The target is an acylphosphatase from Methylobacterium, an enzyme that hydrolyses acyl phosphates.

Target sequence: MFGRKSSQNHLLVESSRVSGHEIAPVRARGPERSVSLDTIRTVDVVIRGRVQGVGYRYWTSREAERRGLNGHVRNRADGGVEARFSGASEAVAAMLDACRLGPAGAAVSSVEAIDAADPPDAGFRILRD

Starting minibinder, 65 residues: PSERAREEFEDFLEDFREALERGVNPDYFFEYFLDLLRRHPDLNPEFYRAAVEAFREYLARRRRR

Predicted structure:
């Protein structure tokens, strides 16, 4: 009787998502080219709610840098916050999820993101007037 | 202090002062401040004194005699 770690038994896969099969891959390919380029995602984001004057921009910059994202954040004249995030697709997605909560003093009502074509320069900056 | 440490501190301070001016409860900024100091040990007391003074001024205004 074997208590195997079927941990992965989990067919991950829900994988099954078999269709999302890109995983099984070889994993062993040299980093020749494309890996990072194929995974870079850039988004323009508008965040609405009580999000100005609560440290949202500082929080955003710290969170983006922690996740390895480039881009910027700034206040909008209409009371919202706008940002651009660029980096690994999964880090961008996680950043967008984090933006729905924001810092403790924020009350976020919406986060809308649109894919953008060109990545920004390296680094993350707060743009102030 | 390094240029990066200085820029980050100034970003923090601007957001912190704005929150104070708007009357937002500033307590969660203390966690940000402590984290910033931990990540930037080259910020010495004289450099971050402006943040401490701004916070003390805010508290003093709430408790004027």
């Amino acid at each position: 009787m074997f208590g195997r770690k079927s941990s992965q038994n989990h067919l991950l896969v829900e994988s099954s998502r078999v269709s999302g099969h890109e995983i099984a891959p070889v994993r062993a390919r040299g980093p020749e080219r494309s890996v990072s380029l194929d995974t870079i995602r850039t988004v323009d984001v508008v965040i609405r709610g009580r999000v100005q004057g609560v440290g949202y921009r500082y929080w955003t910059s710290r969170e983006a840098e922690r996740r390895g994202l480039n881009g910027h954040v700034r206040n909008r004249a209409d009371g919202g916050v706008e940002a651009r995030f660029s980096g690994a697709s999964e880090a961008v997605a996680a950043m967008l999820d984090a933006c729905r909560l924001g810092p403790a003093g924020a009350a976020v009502s919406s986060v809308e993101a649109i894919d953008a074509a060109d990545p920004p320069d390296a680094g993350f900056r707060i743009l102030r007037d | 202090p390094s240029e990066r440490a200085r820029e980050e501190f100034e970003d923090f301070l601007e957001d912190f002062r704005e929150a104070l001016e708007r009357g937002v409860n500033p307590d969660y900024f203390f966690e940000y401040f402590l984290d910033l100091l931990r990540r930037h040990p080259d910020l010495n007391p004289e450099f971050y004194r402006a943040a401490v003074e701004a916070f003390r001024e805010y508290l003093a205004r709430r408790r004027r005699r």

The site on the target includes a loop carrying R50, Q52, G53, V54 and G55, followed by a helix presenting R57, Y58, W59 and R62. Nearby lie P103 to G105, I126 and R128. A binder therefore meets exposed backbone, aromatic rings and several positive charges.

All structures and binding effects here come from computation, not measurement. Every mutation is made in the binder, and each variant is compared with the template, the best design so far.

## Variant 1: V24Y and Y32W

Good or bad for binding: V24Y with Y32W?

Result: Good, by prediction. In a binder loop, V24 only grazes the target, whereas Y24 lies against the target's R50, G53 and V54. On binder helix 2, Y32 contacts target Y58 and W59, while W32 covers G55 and Y58. The binder shifts, its D15 gaining a hydrogen bond to the target's G55 backbone and its E8 leaving target Y58 and R62. Larger rings plausibly cover this surface better, though the pair does not separate their contributions. Both mutations enter the template.

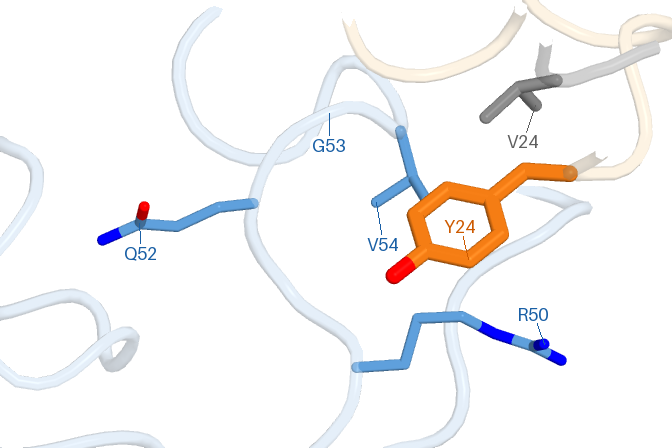
V24Y beside target R50, Q52, G53 and V54, with the old side chain gray, the new one orange and target residues blue. These views use one predicted model apiece and draw its polar contacts as dashes; a bond that most other predictions lack is treated as absent in the text.

## Variant 2: F29T

Is the F29T variant a stronger binder?

Result: No, it is predicted to be weaker. On binder helix 2, both phenylalanine and threonine contact the target's V54, but the small, polar threonine probably buries that valine less well. Binder R39 also loses its packing against target R62. The template keeps F29.

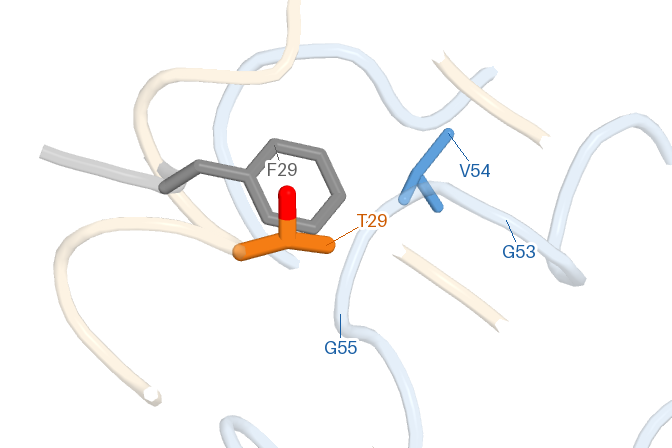
F29T beside target G53, V54 and G55.

## Variant 3: P1M and F29T

Should P1M and F29T go into the affinity-maturation round?

Result: No; in the model they seem to undermine binding. The binder's first residue has no lasting target contact as proline or methionine. T29 only brushes target V54 and G55, where F29 rests firmly on V54. Since F29T alone also fares worse, it is the likelier cause. Neither mutation is kept.

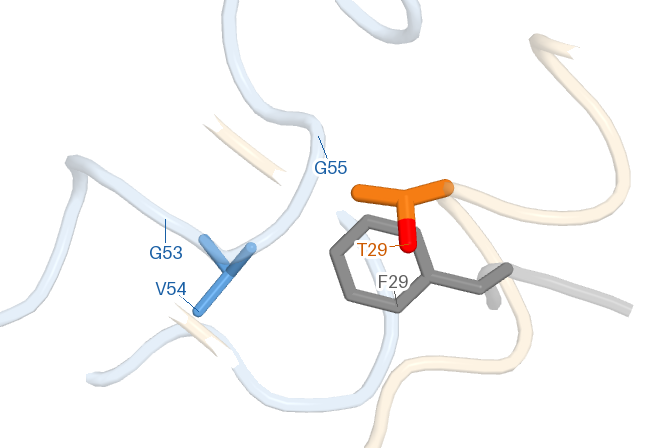
F29T with the target's G53, V54 and G55.

## Variant 4: D11Q and E18L

Are D11Q and E18L harmful or helpful to the complex with the target?

Result: Harmful, as modelled. Both remove a negative charge from binder helix 1. D11 forms a salt bridge with target R128, whereas Q11 leans on target I126. E18 contacts target Q52 and G53, and L18 retains only G53. Losing two acids beside an arginine-rich site may explain the cost, and the template stays unchanged.

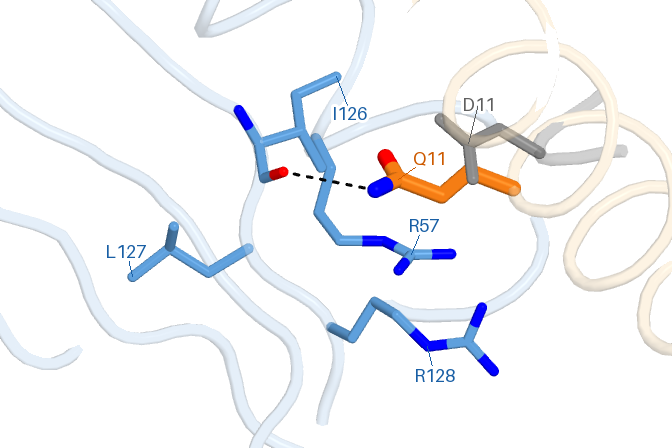
D11Q among target R57, I126, L127 and R128.

## Variant 5: E14D and A19S

Good or bad for binding: E14D with A19S?

Result: Good, the prediction says. On binder helix 1, E14 has a salt bridge with target R57 that the shorter D14 gives up, while position 19 skims target G53 before and after. Elsewhere, the target's Y58 gains packing from binder L36 and a hydrogen bond from binder R39. The local contacts do not explain the gain, and neither mutation can be credited alone. Both join the template.

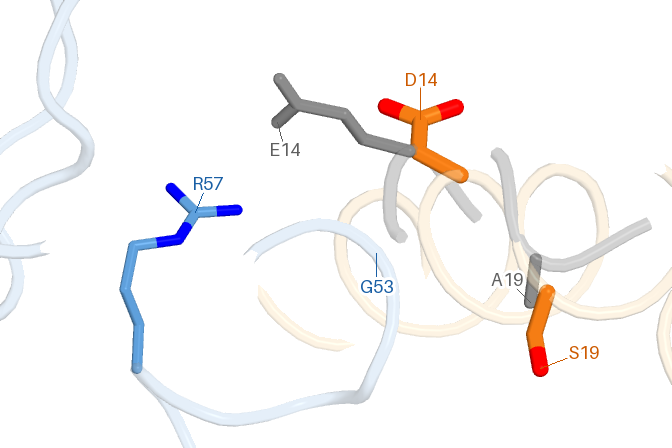
E14D and A19S with target G53 and R57.

## Variant 6: E18W and Y28F

Is the variant with E18W and Y28F a stronger binder?

Result: No, it is expected to bind about as well. Binder position 18 still contacts target G53. On helix 2, F28 keeps the tyrosine's contacts with target G55, Y58, W59 and P103, but lacks its hydrogen bond to the W59 backbone. The ring may matter more than the hydroxyl, although a new hydrogen bond from binder S19 to the target's G53 backbone could be compensating. The template is unchanged.

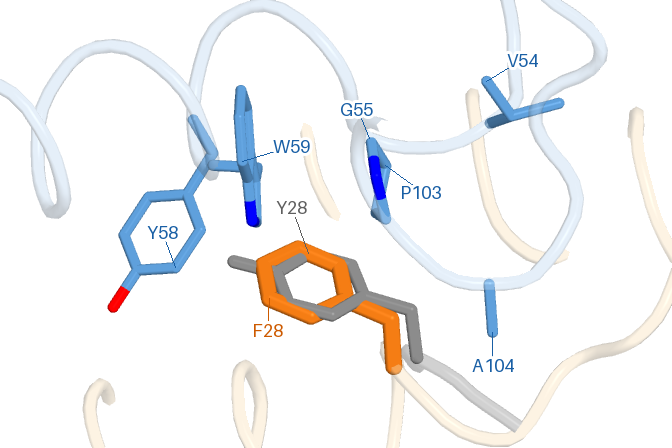
Y28F amid target G55, Y58, W59 and P103.

## Variant 7: E7D and D15Q

Should E7D and D15Q go into the affinity-maturation round?

Result: No; they are predicted to weaken binding. On binder helix 1, E7D removes only a glancing contact with target R128. D15 does much more, touching target G53, accepting a hydrogen bond from the G55 backbone and pairing with R57. Neutral Q15 hardly engages any of them, which makes it the more probable cause. Both mutations are dropped.

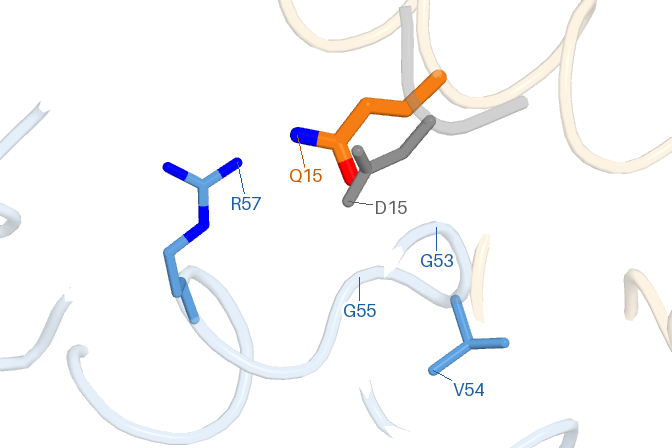
D15Q facing target G53, V54, G55 and R57.

## Variant 8: E7R and W32L

Are E7R and W32L harmful or helpful to the complex?

Result: Very harmful, by prediction. No reliable placement of the binder emerges, so there are no new contacts to read. Leucine removes the broad ring that covers target G55 and Y58, and arginine puts a positive charge where E7 approaches target R128. Either could contribute, and neither is kept.

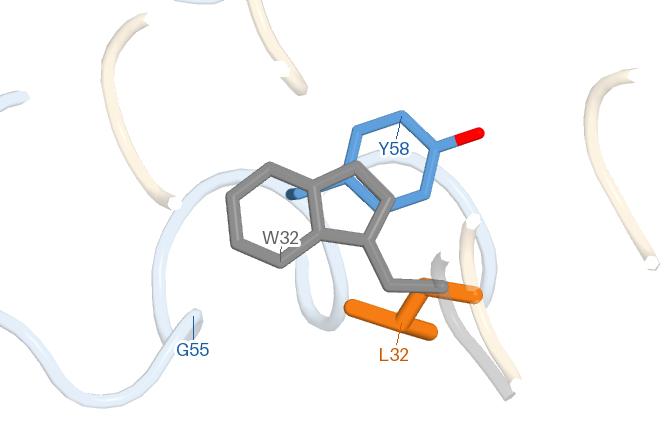
W32L with target G55 and Y58.

## Variant 9: F29T

Good or bad for binding: F29T, now that the template carries D14 and S19?

Result: Very bad, as computed. Binder F29 rests on target V54, but T29 here holds no stable contact with the target. Threonine thus fares worse in two different templates, suggesting that this position needs a larger hydrophobic side chain. F29 stays.

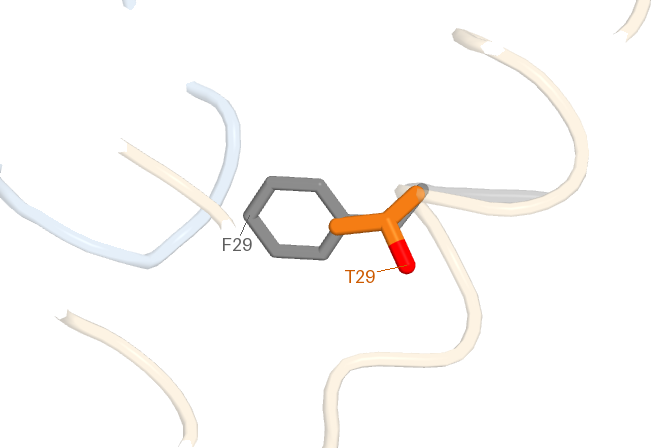
F29T with the old binder laid onto the new pose and no target residue near enough to draw.

## Variant 10: D11M

Is the D11M variant a stronger binder?

Result: No, its predicted binding is far weaker. Binder M11 lies against target R57, I126 and R128, reaching more of the surface than D11 does, but it cannot form the aspartate's salt bridge with R128. Added packing appears to be a poor substitute for charge here, and the template retains D11.

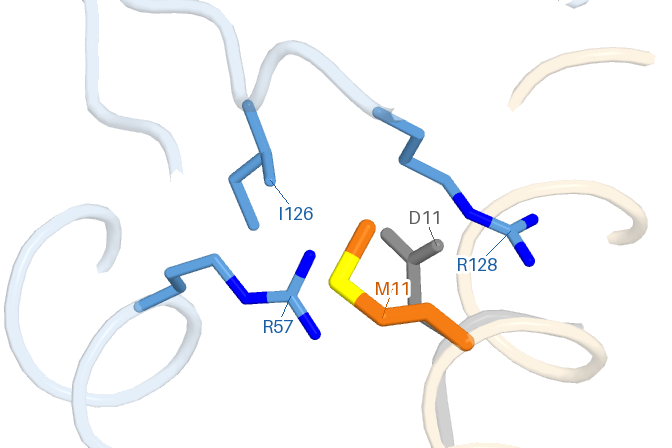
D11M near target R57, I126 and R128, with the old binder laid onto the new pose.

## Variant 11: D11G and E18D

Should D11G and E18D go into the affinity-maturation round?

Result: No; they seem to undermine modelled binding severely. Binder G11 loses the salt bridge with target R128, while D18 keeps the glutamate's contact with target G53. The binder's D15 also loses its hydrogen bond to target G55, and its Y28 slips off G55 and Y58. Beyond the missing charge, both substitutions may make helix 1 less stable. Neither is carried forward.

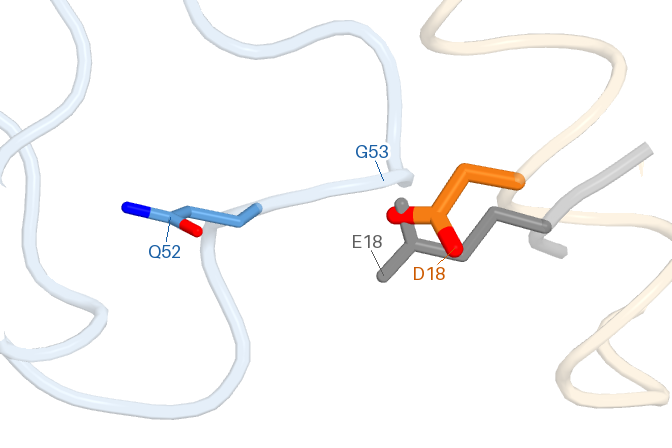
E18D next to target Q52 and G53.

## Variant 12: Y24D and F29W

Are Y24D and F29W harmful or helpful to the complex?

Result: Strongly harmful, in the prediction. Binder Y24 covers target R50 and V54, whereas D24 scarcely reaches V54. W29 adds target G55 to the V54 contact of F29, but its neighbour Y28 comes away from target G55, Y58 and W59. The lost loop ring, crowding by tryptophan or both may be responsible. The template stands.

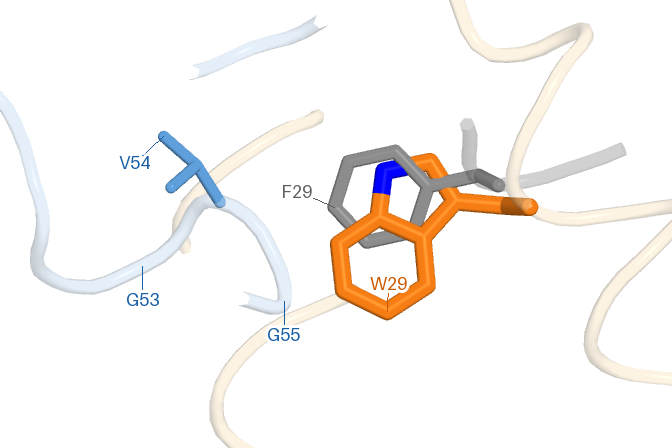
F29W beside target G53, V54 and G55.

## Variant 13: L37A and R39K

Good or bad for binding: L37A with R39K?

Result: Neither good nor bad, as predicted. On binder helix 2, position 37 has no persistent target contact either way. K39 gives up the arginine's hydrogen bond to target Y58 and its packing against R62, while remaining a positive charge near R62. Those lost contacts seem to count for little. The template remains as it is.

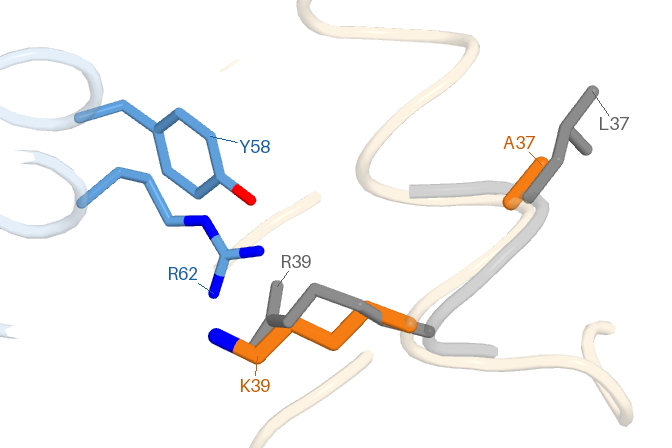
R39K and L37A with target Y58 and R62.

## Variant 14: E18M

Is the E18M variant a stronger binder?

Result: No, it is computed to be much weaker. Binder M18 keeps the contact with target G53 and adds Q52. Binder L36 and R39 lose their contacts with target Y58, but that also happens in the neutral variant 6, which likewise removes the charge at position 18. The contacts leave so large a drop unexplained. E18 stays.

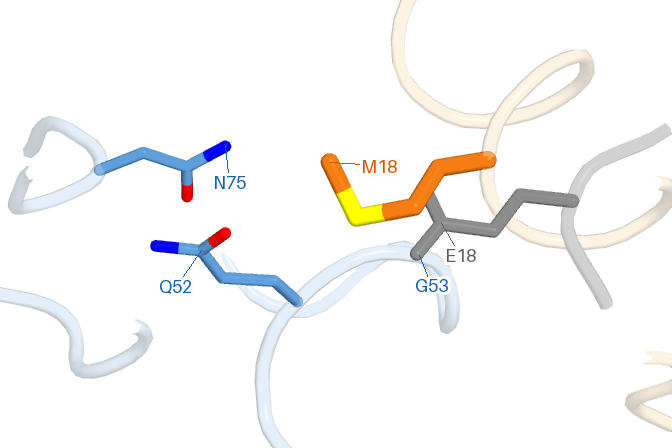
E18M near target Q52, G53 and N75.

## Variant 15: N25S

Should N25S go into the affinity-maturation round?

Result: No; it is expected to undermine binding greatly. In the binder loop before helix 2, N25 lightly touches target A104 and G105, and S25 loses even that. Binder L36 and R39 again let go of target Y58. These changes hardly account for the size of the effect; perhaps asparagine helps shape the loop. The template keeps N25.

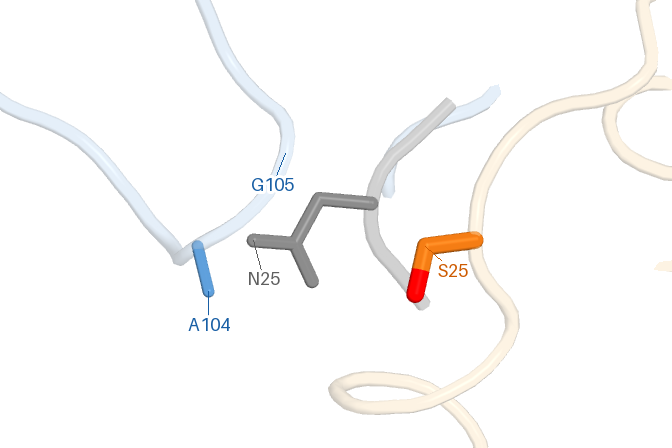
N25S with target A104 and G105.

## Variant 16: D11M and D27I

Are D11M and D27I harmful or helpful to the complex?

Result: Very harmful, according to the model. Binder M11 trades the salt bridge with target R128 for packing against I126, and D27I on helix 2 removes a faint contact with target A104. Binder E10 and D14 now pair with R128, apparently without making up the loss. D11M is very costly alone, so the effect of D27I remains unclear. Neither is adopted.

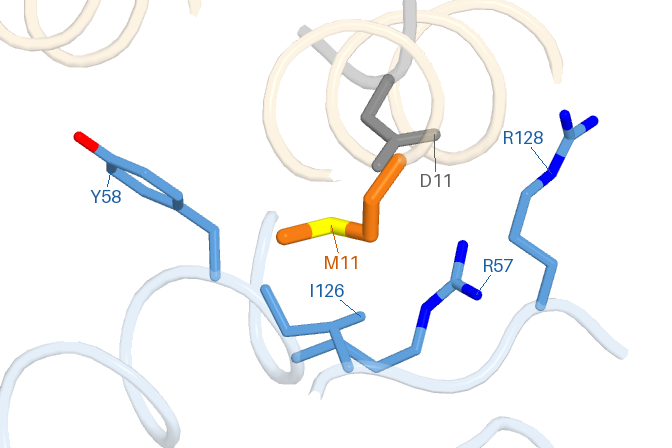
D11M among target R57, Y58, I126 and R128.

## Variant 17: A54L

Good or bad for binding: A54L?

Result: Good, by prediction. Binder position 54 lies on helix 3 and makes no sustained target contact as alanine or leucine, so the interface offers no explanation. The larger side chain might improve packing within the binder and steady the helices that face the target. A54L enters the template.

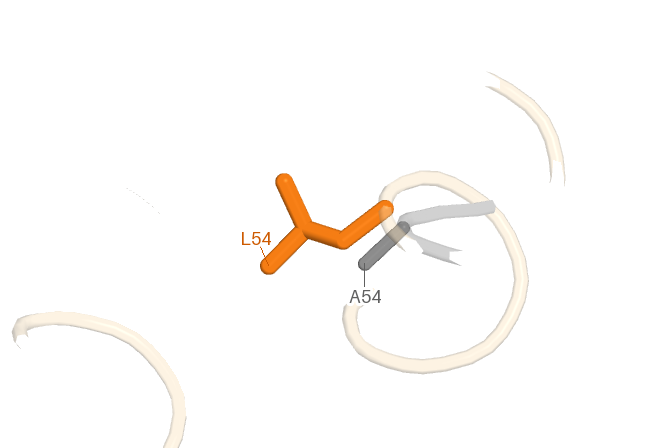
A54L, with no target residue close enough to draw.

## Variant 18: W32Y

Is the W32Y variant a stronger binder?

Result: No, it is predicted to be far weaker. The restored tyrosine contacts target G55 and Y58 just as tryptophan does, while binder D11 loses its packing against target R128. This reversal isolates one mutation from variant 1 and supports W32 in the present template, probably because its larger ring covers the same partners more fully. W32 stays.

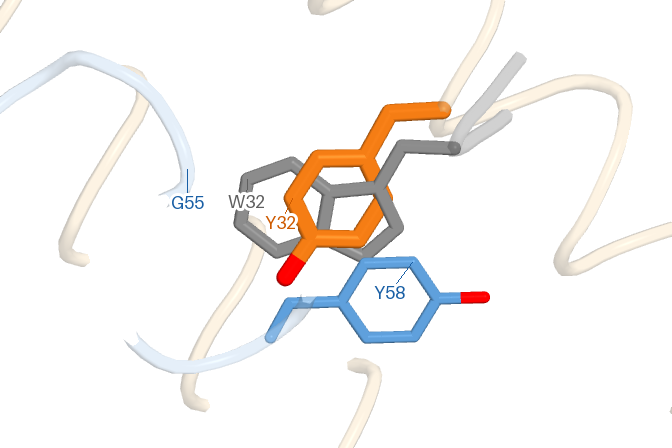
W32Y against target G55 and Y58.

## What the target wants

The best design is variant 17, which carries E14D, A19S, V24Y, Y32W and A54L. It is predicted to bind far better than the starting design, and its interface is modelled with confidence.

Final sequence: PSERAREEFEDFLDDFRESLERGYNPDYFFEWFLDLLRRHPDLNPEFYRAAVELFREYLARRRRR

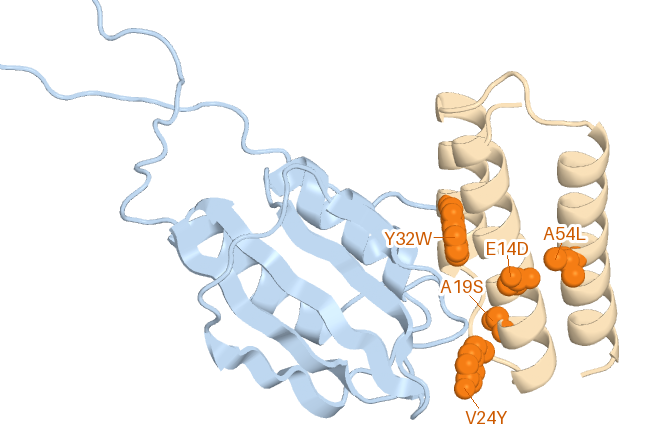
The whole final complex, with the target pale blue, the binder pale orange and side chains that differ from the start as orange spheres.

On binder helix 1, the predictions favor well-placed acids: D11 for the target's R128, and D15 for its R57 and G55 backbone. They also favor keeping binder E18 beside target G53, although tryptophan is tolerated there alongside Y28F.

In the binder's loop and helix 2, they favor aromatic rings: Y24 against target R50 and V54, tyrosine or perhaps phenylalanine at 28 against target G55, Y58, W59 and P103, F29 against target V54, and W32 over target G55 and Y58. Binder N25, L54 and the D14 and S19 pair are preferred despite little direct contact, while positions 37 and 39 appear more forgiving.

The predictions argue against neutralizing binder D11 or D15, shrinking the rings at 29 and 32 and possibly 24, or assuming that a side chain improves binding simply because it touches more of the target.